The target is DndE, a bacterial DNA sulfur modification protein: MRLRATPQSRRATSGSKWSSLMLPKRLRISKGATDNLKMLKGRTGLTPNLICRMALLLSLEDGPKGGLRNVEDLGSEFNSPTLFGEFAFLFESLIRQVHGELDTRQCAAVIVSHIDDGLERLRKSRSLSDLVQHSGLLSSVE

The starting binder is a nanobody of 113 residues: QVQLVESGGGLVQPGRSLRLSCAASGYSFGRFAMAWYRQAPGKQRELVASITGGGITAYADSVKGRFTISRDNGKNTVYLQMNSLKPEDTAVYYCNVLLLGYWGQGTQVTVSS

Here is the predicted structure of the unmutated complex.
């Protein structure tokens, strides 16, 4: 059955507890995504977790297509509480809106695919680097 | 230097509407997600609504159906349309570049008869 966006949602409570029913506890991104992530970290100085969160958001905004790639999982591994931090409930809500209700294995697959897609988009764009330069998020080098 | 300025708050009666704006200066947000948070007296700040660069929205259950977040990237502005306001919506409302920890100064919304 093809995934589709549904109006069904259950907002997780705010706070820092990990209580996701859908998000995987761990996930491993592709080798290609790992390479893109390293380049973006070098270019921006942002942490891998932050870059992955931004990549995931960017890819999700274009709908489900970025989550349907057949990607290998031979790269870096993430602990999901660390990867998502306080935003786990937000990402679960967005994934459910774009893909509908998923089990944990399906959710892991779409997350890895979206991160791969989003990192590729961020690598080809200067928008993240421009924001960092103008925002003061990082110490600048004089 | 990026600055976020919230406006549109005020004192209104229950059932009324308000529209909040969050204008950015110094940088175009482009494709970054934006959010509205609120903090009621004695409570922790909570996420109210978010919107991606492409317009995908998410809402807290307490405001779903009553609040609408939108954005105009050409104006570097994010809006929160708040309909059917209740006393429990009383809070300082903040906009934020989601994930990046940039906050505005906030705008007070008070819903009281």
């Amino acid at each position: 059955m093809r995934l589709r966006a549904t109006p069904q949602s259950r907002r997780a409570t705010s706070g820092s507890k990990w209580s996701s029913l859908m998000l995987p506890k761990r996930l491993r991104i592709s080798k290609g995504a790992t390479d893109n992530l390293k380049m973006l970290k070098g270019r921006t100085g942002l942490t891998p977790n932050l870059i992955c969160r931004m990549a995931l958001l960017l890819s999700l905004e274009d709908g489900p297509k970025g989550g349907l790639r057949n990607v290998e999982d031979l790269g870096s591994e993430f602990n999901s509480p660390t990867l998502f931090g306080e935003f786990a409930f937000l990402f679960e809500s967005l994934i459910r809106q774009v893909h509908g209700e998923l089990d944990t294995r399906q959710c892991a697959a779409v997350i890895v695919s979206h991160i791969d897609d989003g990192l590729e988009r961020l690598r080809k764009s200067r928008s993240l680097s421009d924001l960092v330069q103008h925002s003061g998020l990082l110490s600048s080098v004089e | 230097q990026v600055q976020l300025v919230e406006s549109g708050g005020g004192l209104v009666q229950p059932g009324r509407s308000l529209r909040l704006s969050c204008a950015a200066s110094g940088y175009s947000f482009g494709r970054f997600a934006m959010a509205w948070y609120r903090q009621a007296p004695g409570k922790q700040r909570e996420l109210v609504a978010s919107i991606t660069g492409g317009g995908i929205t998410a809402y807290a259950d307490s405001v779903k159906g009553r609040f609408t977040i939108s954005r105009d990237n050409g104006k570097n502005t994010v809006y929160l349309q708040m309909n059917s306001l209740k006393p429990e919506d009383t809070a300082v409302y903040y906009c934020n570049v989601l994930l990046l920890g940039y906050w505005g100064q906030g705008t007070q919304v008070t819903v009281s008869s």

The site is mostly helical. The target's Leu50, Met54, Leu57, Phe87, Leu90 and Leu131 offer hydrophobic surface, with polar groups at Glu61, Gln97 and Ser135. All three of the nanobody's binding loops, CDR1 to CDR3, reach it. Numbering runs sequentially along each chain and follows no antibody scheme.

All structures and outcomes here come from computation, not experiment. Each round mutates the incumbent, the best binder so far, and is judged against it.

Round 1. Is predicted binding stronger or weaker with Ser50→Tyr + Ile56→Glu?

Result: Much weaker, and the variant has no reliable pose. In CDR2, Ser50 only grazes the target's Leu90, while Ile56 rests against the target's Glu61. A glutamate there would put two negative charges together, a plausible cause, though this round cannot separate the mutations.

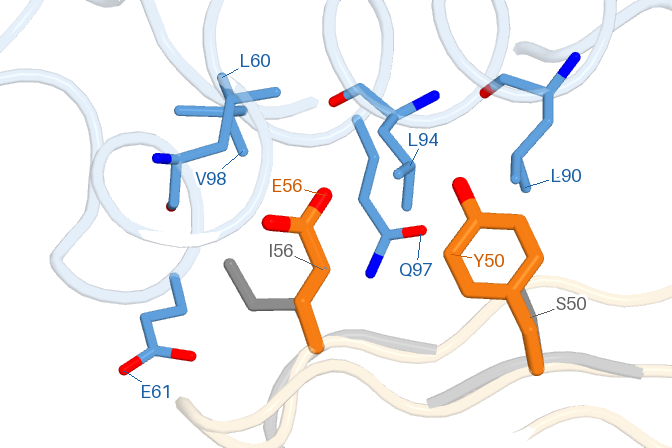
Ser50→Tyr + Ile56→Glu overlaid on the earlier pose near the target's Glu61 and Leu90, with old side chains gray, new ones orange and target residues blue. The close-ups each come from a single predicted structure, whose polar contacts are dashed; a bond that most other predictions lack is treated as absent in the text.

Round 2. True or false: relative to the incumbent, Phe29→Ser is predicted to favor binding.

Result: False; it strongly disfavors binding, and no pose can be trusted. Phe29, in CDR1, has no lasting contact with the target, so contacts do not explain the loss. Its ring may support the loop from within.

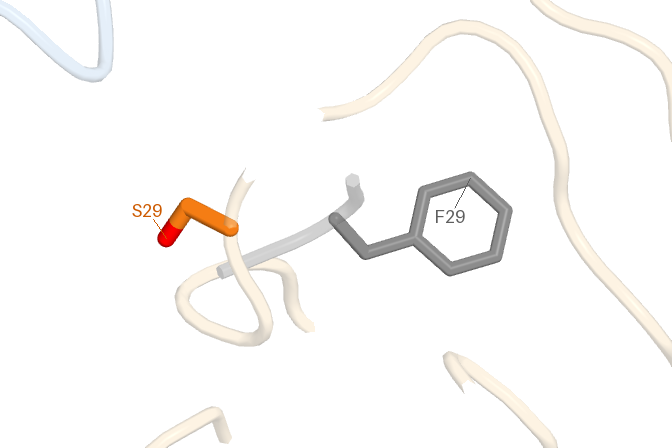
Phe29→Ser overlaid on the earlier pose, with no target residue close enough to draw.

Round 3. If we introduce Gly53→Ser, does predicted binding go down?

Result: No, it goes up. This CDR2 position keeps its backbone hydrogen bond to the target's Glu61, and as the pose shifts, the serine side chain adds another. A small hydroxyl donor suits a carboxylate, which probably explains the gain. Ser53 is carried forward.

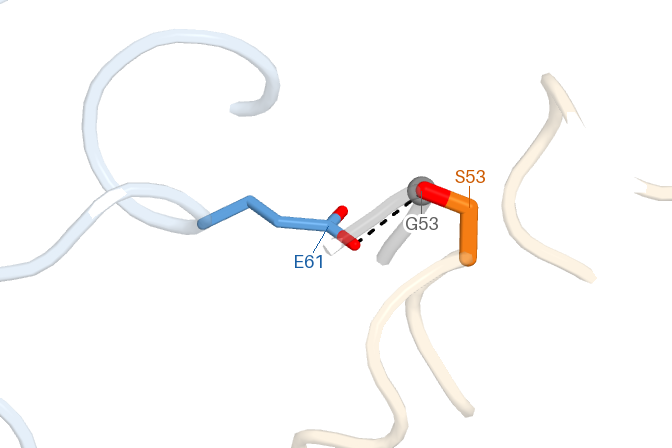
Gly53→Ser beside the target's Glu61.

Round 4. What is the net predicted effect of Tyr102→Ile on binding?

Result: Essentially none. In the incumbent, CDR3's Tyr102 lies against the target's Gly136 and Leu137 and hydrogen-bonds to the Gly136 backbone. Isoleucine instead meets the target's Leu131 and Ser135. The pose shifts, bringing the binder's Val2 and Tyr27 against the target's His134, and Tyr27 also hydrogen-bonds to the target's Asp130. Gains and losses seem to cancel, and Tyr102 stays.

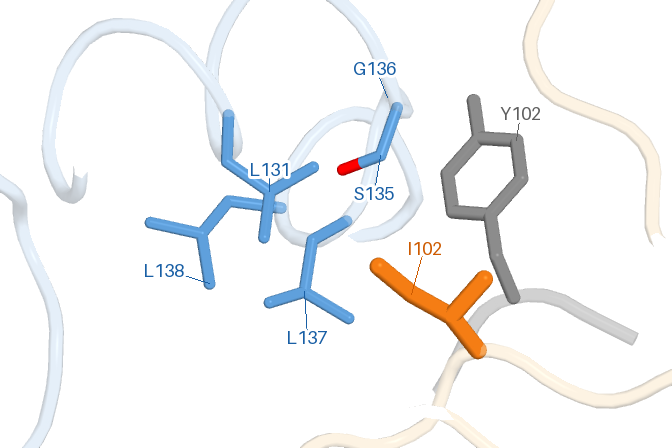
Tyr102→Ile near the target's Leu131, Ser135, Gly136 and Leu137.

Round 5. Which word fits the Leu99→Glu variant's predicted binding, stronger or weaker?

Result: Weaker, by a wide margin, with no dependable pose. Leu99 of CDR3 nestles among the target's Arg53, Met54, Leu57, Phe87 and Phe91. The arginine might seem to invite an acid, but the pocket is mainly nonpolar, and burying a charge there is probably too costly.

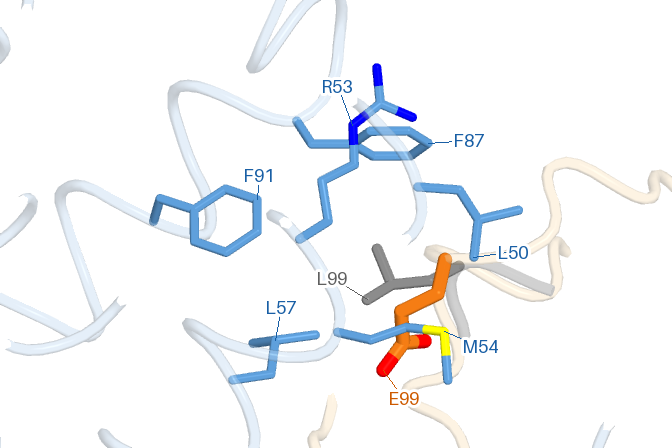
Leu99→Glu amid the target's Arg53, Met54, Leu57, Phe87 and Phe91.

Round 6. True or false: Ser50→Tyr on its own is expected to favor binding.

Result: False; predicted binding is about the same, and Ser50 stays. Tyrosine makes fuller contact with the target's Leu90, but the pose moves and the binder's Gly54 loses its backbone hydrogen bond to the target's Glu61. This tolerance points to Ile56→Glu as the problem in round 1, although the incumbent has since changed.

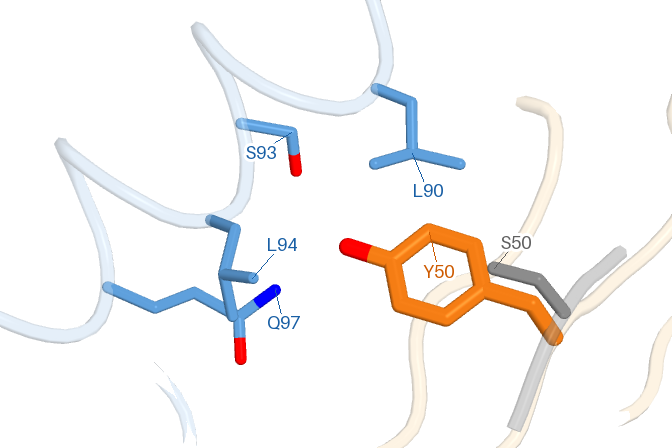
Ser50→Tyr beside the target's Leu90 and Leu94.

Round 7. With Thr52→Val + Leu100→Met, does modelled binding fall?

Result: Yes, it drops sharply, and the pose shifts. Valine resembles threonine in shape but lacks its hydroxyl, so CDR2 position 52 gives up a hydrogen bond to the target's Glu61 and touches Leu94 instead. In CDR3, Met100 keeps the target's Leu50 and Met54 and trades Leu137 for Leu131. The lost hydrogen bond is the likelier cause, but neither mutation is tested alone.

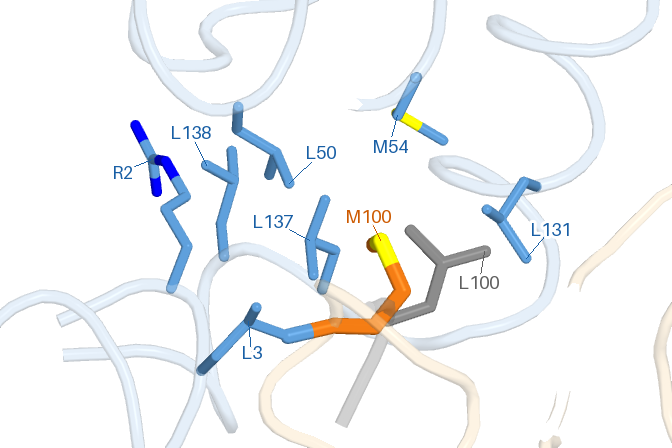
Leu100→Met near the target's Leu50, Met54, Leu131 and Leu137.

Round 8. What does Ala58→Val + Leu100→Phe do to predicted binding overall?

Result: It brings a net gain. Ala58, in CDR2, scarcely reaches the target, whereas valine settles against its Phe89, Leu90, Ser93 and Leu94. Phe100 meets the same target residues as leucine, Leu50, Met54 and Leu137, with a larger side chain. Either mutation could help by filling hydrophobic space, so the credit cannot be assigned. Both are carried forward.

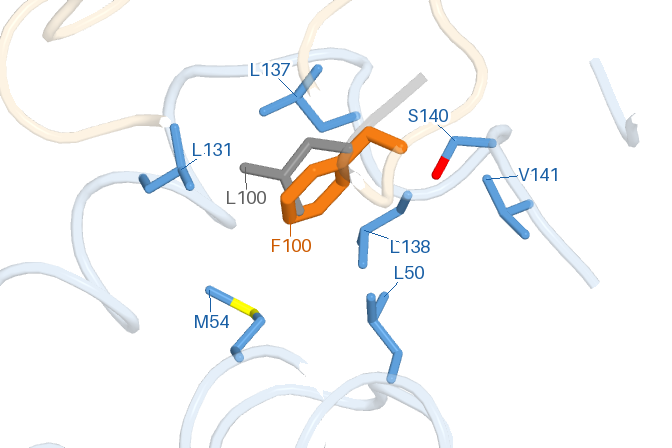
Leu100→Phe among the target's Leu50, Met54 and Leu137.

Round 9. Should Gly54→Lys make binding stronger or weaker?

Result: Stronger, in the prediction. This CDR2 position retains its backbone hydrogen bond to the target's Glu61, while the lysine lies along Glu61 and Asp62 and forms a salt bridge with the latter. A positive charge complements that acidic pair and likely drives the gain. The binder's Tyr102 also picks up a hydrogen bond to the target's Leu137 backbone. Lys54 joins the incumbent.

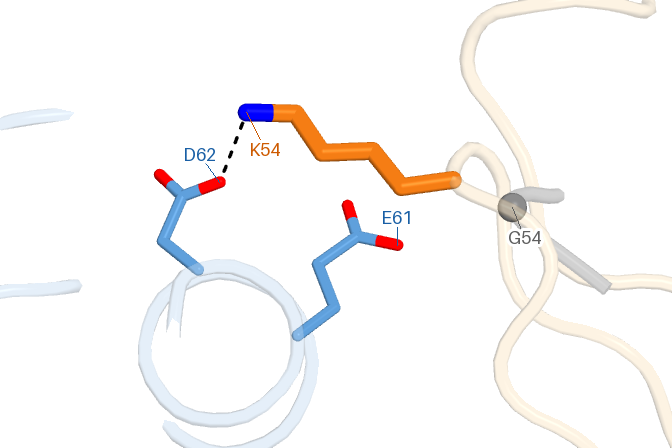
Gly54→Lys beside the target's Glu61 and Asp62.

Round 10. True or false: Phe32→Tyr + Lys54→Gly would improve predicted binding.

Result: False; it would weaken it greatly. Phe32 of CDR1 sits against the target's Met54, Ser127, Leu128 and Leu131. Tyrosine keeps the Leu131 contact and hydrogen-bonds to the Ser127 backbone, but leaves Met54 and Leu128. Glycine forfeits the salt bridge and the backbone hydrogen bond. In the shifted pose, the binder's Thr52 and Ile56 also lose their hold on the target's Glu61 and Leu94, respectively. Undoing round 9 probably explains part of the loss, leaving the tyrosine's share uncertain.

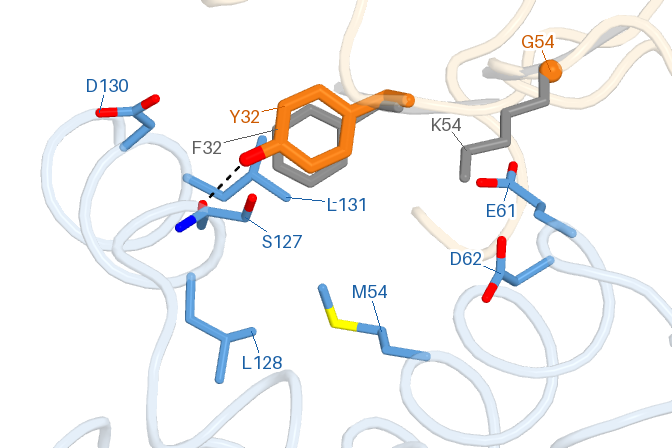
Phe32→Tyr + Lys54→Gly with the target's Met54, Glu61, Asp62, Ser127, Leu128 and Leu131.

Round 11. Suppose we make Gly26→Ser: does predicted binding go down?

Result: Yes, steeply. Gly26 in CDR1 just brushes the target's His134, and serine makes no persistent contact. The pose shifts, with the binder's Val2 reaching the target's Ser135. These small changes do not account for the drop; the loop may need a backbone conformation that glycine adopts more easily.

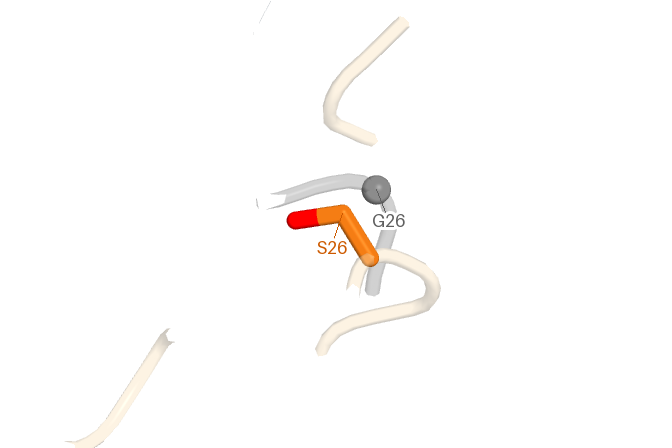
Gly26→Ser with the old binder overlaid on the new pose and no target residue close enough to draw.

Round 12. What is the net effect on modelled binding of Phe100→Pro?

Result: A large net loss. In the incumbent, Phe100 covers the target's Leu50, Met54 and Leu131, whereas proline hardly reaches Leu50. As the pose moves, the binder's Tyr27 gains the target's His134, but Lys54 loses its hydrogen bond to the target's Glu61 and Leu99 slips off the target's Phe91. Proline probably leaves the hydrophobic patch unfilled and may also distort CDR3.

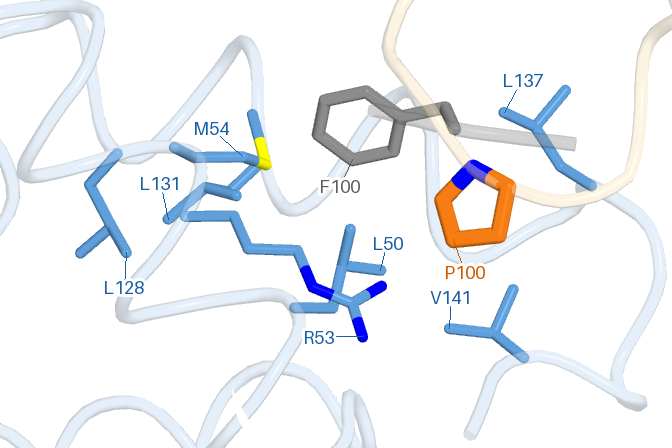
Phe100→Pro near the target's Leu50, Met54 and Leu131.

Round 13. Pick the word for predicted binding with Ser53→Lys + Leu99→Tyr: stronger or weaker?

Result: Far weaker. Lys53 keeps the backbone hydrogen bond to the target's Glu61 but forms no salt bridge. Tyr99 holds the target's Met54 and Leu57 and adds Leu50, while losing Arg53, Phe87 and Phe91. The binder repositions: its Ile56, Val58 and Phe100 each lose a hydrophobic partner, although framework Leu47 reaches the target's Phe89 and Leu90. Tyrosine may be too bulky for leucine's pocket, but the lysine could contribute too.

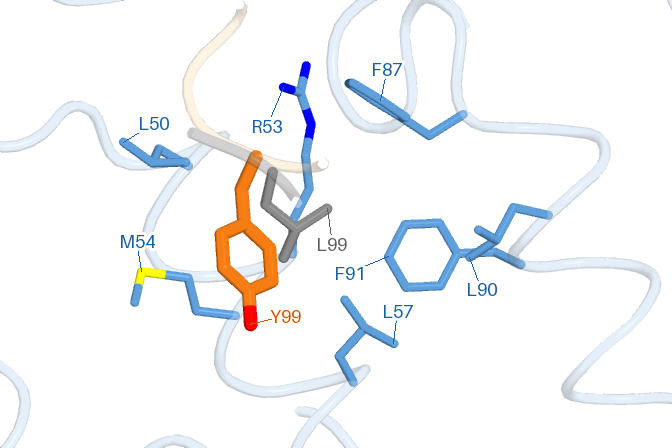
Leu99→Tyr among the target's Leu50, Met54, Leu57, Phe87 and Phe91.

Round 14. True or false: the prediction favors Phe32→Lys + Leu98→Gly over the incumbent.

Result: False; binding is predicted to suffer badly. Lys32 leaves the phenylalanine's largely nonpolar niche for the target's His134. In CDR3, Gly98 has no side chain to replace leucine's contacts with the target's Phe87 and Leu90. The pose shifts, bringing the binder's Ala33 and Tyr37 into contact while Ile56, Val58 and Leu99 each lose a partner. Both mutations remove hydrophobic packing, so either or both could be responsible.

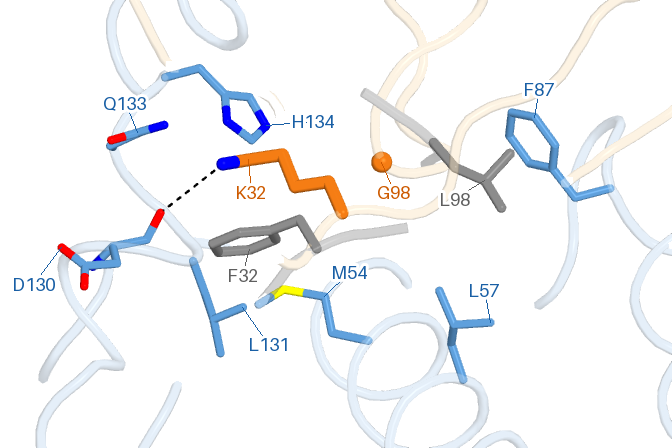
Phe32→Lys + Leu98→Gly near the target's Met54, Phe87, Leu131 and His134.

Round 15. If we introduce Tyr102→Phe, does predicted binding decline?

Result: No, it holds about steady, and Tyr102 remains. Phenylalanine preserves the packing against the target's Ser135 and Leu137 but loses the hydrogen bonds to both. Together with round 4, this suggests that those bonds add little, perhaps because water serves the same groups equally well.

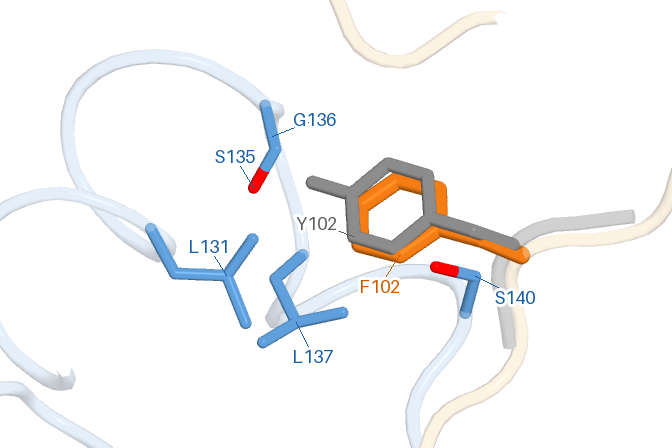
Tyr102→Phe beside the target's Ser135 and Leu137.

Round 16. What net change in binding is expected from Ser50→Trp?

Result: A net loss. Like tyrosine in round 6, tryptophan reaches the target's Leu90 and shifts the pose. That contact alone does not explain the decline; the larger ring may fit less easily in this incumbent. Ser50 stays.

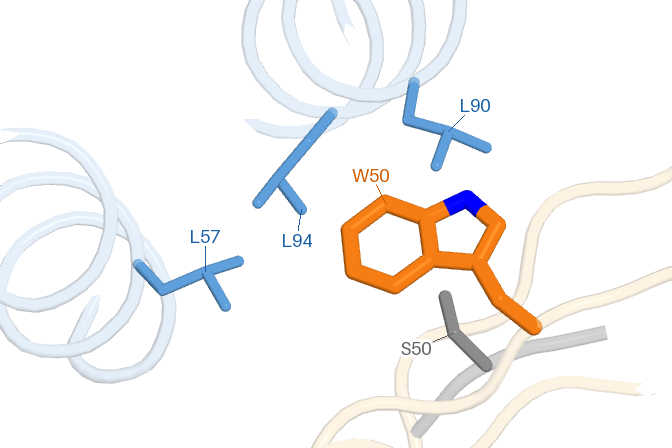
Ser50→Trp near the target's Leu57, Leu90 and Leu94.

The best design overall is the one from round 9, carrying Gly53→Ser + Gly54→Lys + Ala58→Val + Leu100→Phe. It is predicted to bind far better than the starting nanobody, with a confidently modelled interface.

Its sequence is: QVQLVESGGGLVQPGRSLRLSCAASGYSFGRFAMAWYRQAPGKQRELVASITSKGITVYADSVKGRFTISRDNGKNTVYLQMNSLKPEDTAVYYCNVLLFGYWGQGTQVTVSS

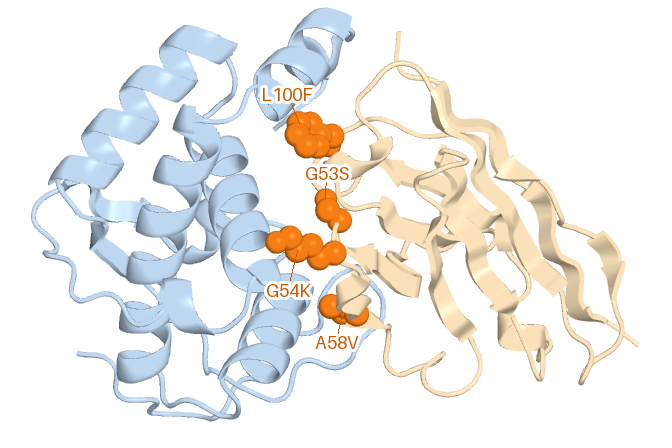
The final complex, with the target pale blue, the binder pale orange and side chains that differ from the start shown as orange spheres.

For this target, the predictions favor a hydrophobic center flanked by polar contacts to an acidic edge. In CDR3, Leu98 covers the target's Phe87 and Leu90, Leu99 fills the pocket lined by the target's Met54, Leu57, Phe87 and Phe91, and a large nonpolar residue such as Phe100 covers the target's Leu50, Met54 and Leu131. CDR1's Phe32 and CDR2's Ile56 and Val58 extend that packing.

At the target's Glu61 and Asp62, the predictions favor hydrogen-bond donors and a well-placed positive charge: threonine at binder position 52, serine at 53 and lysine at 54. Position 102 is more forgiving, accepting tyrosine, phenylalanine or isoleucine, while added bulk at 50 brings no benefit.

The predictions argue against a charge at binder position 99, proline at 100 and tryptophan at 50. With less certainty, because these come from paired mutations, they also disfavor an acid at 56, losing the hydroxyl at 52, and polar or glycine replacements for Phe32, Leu98 and Leu99. They favor keeping the binder's Gly26 and Phe29, which make little or no contact with the target yet may hold CDR1 in shape.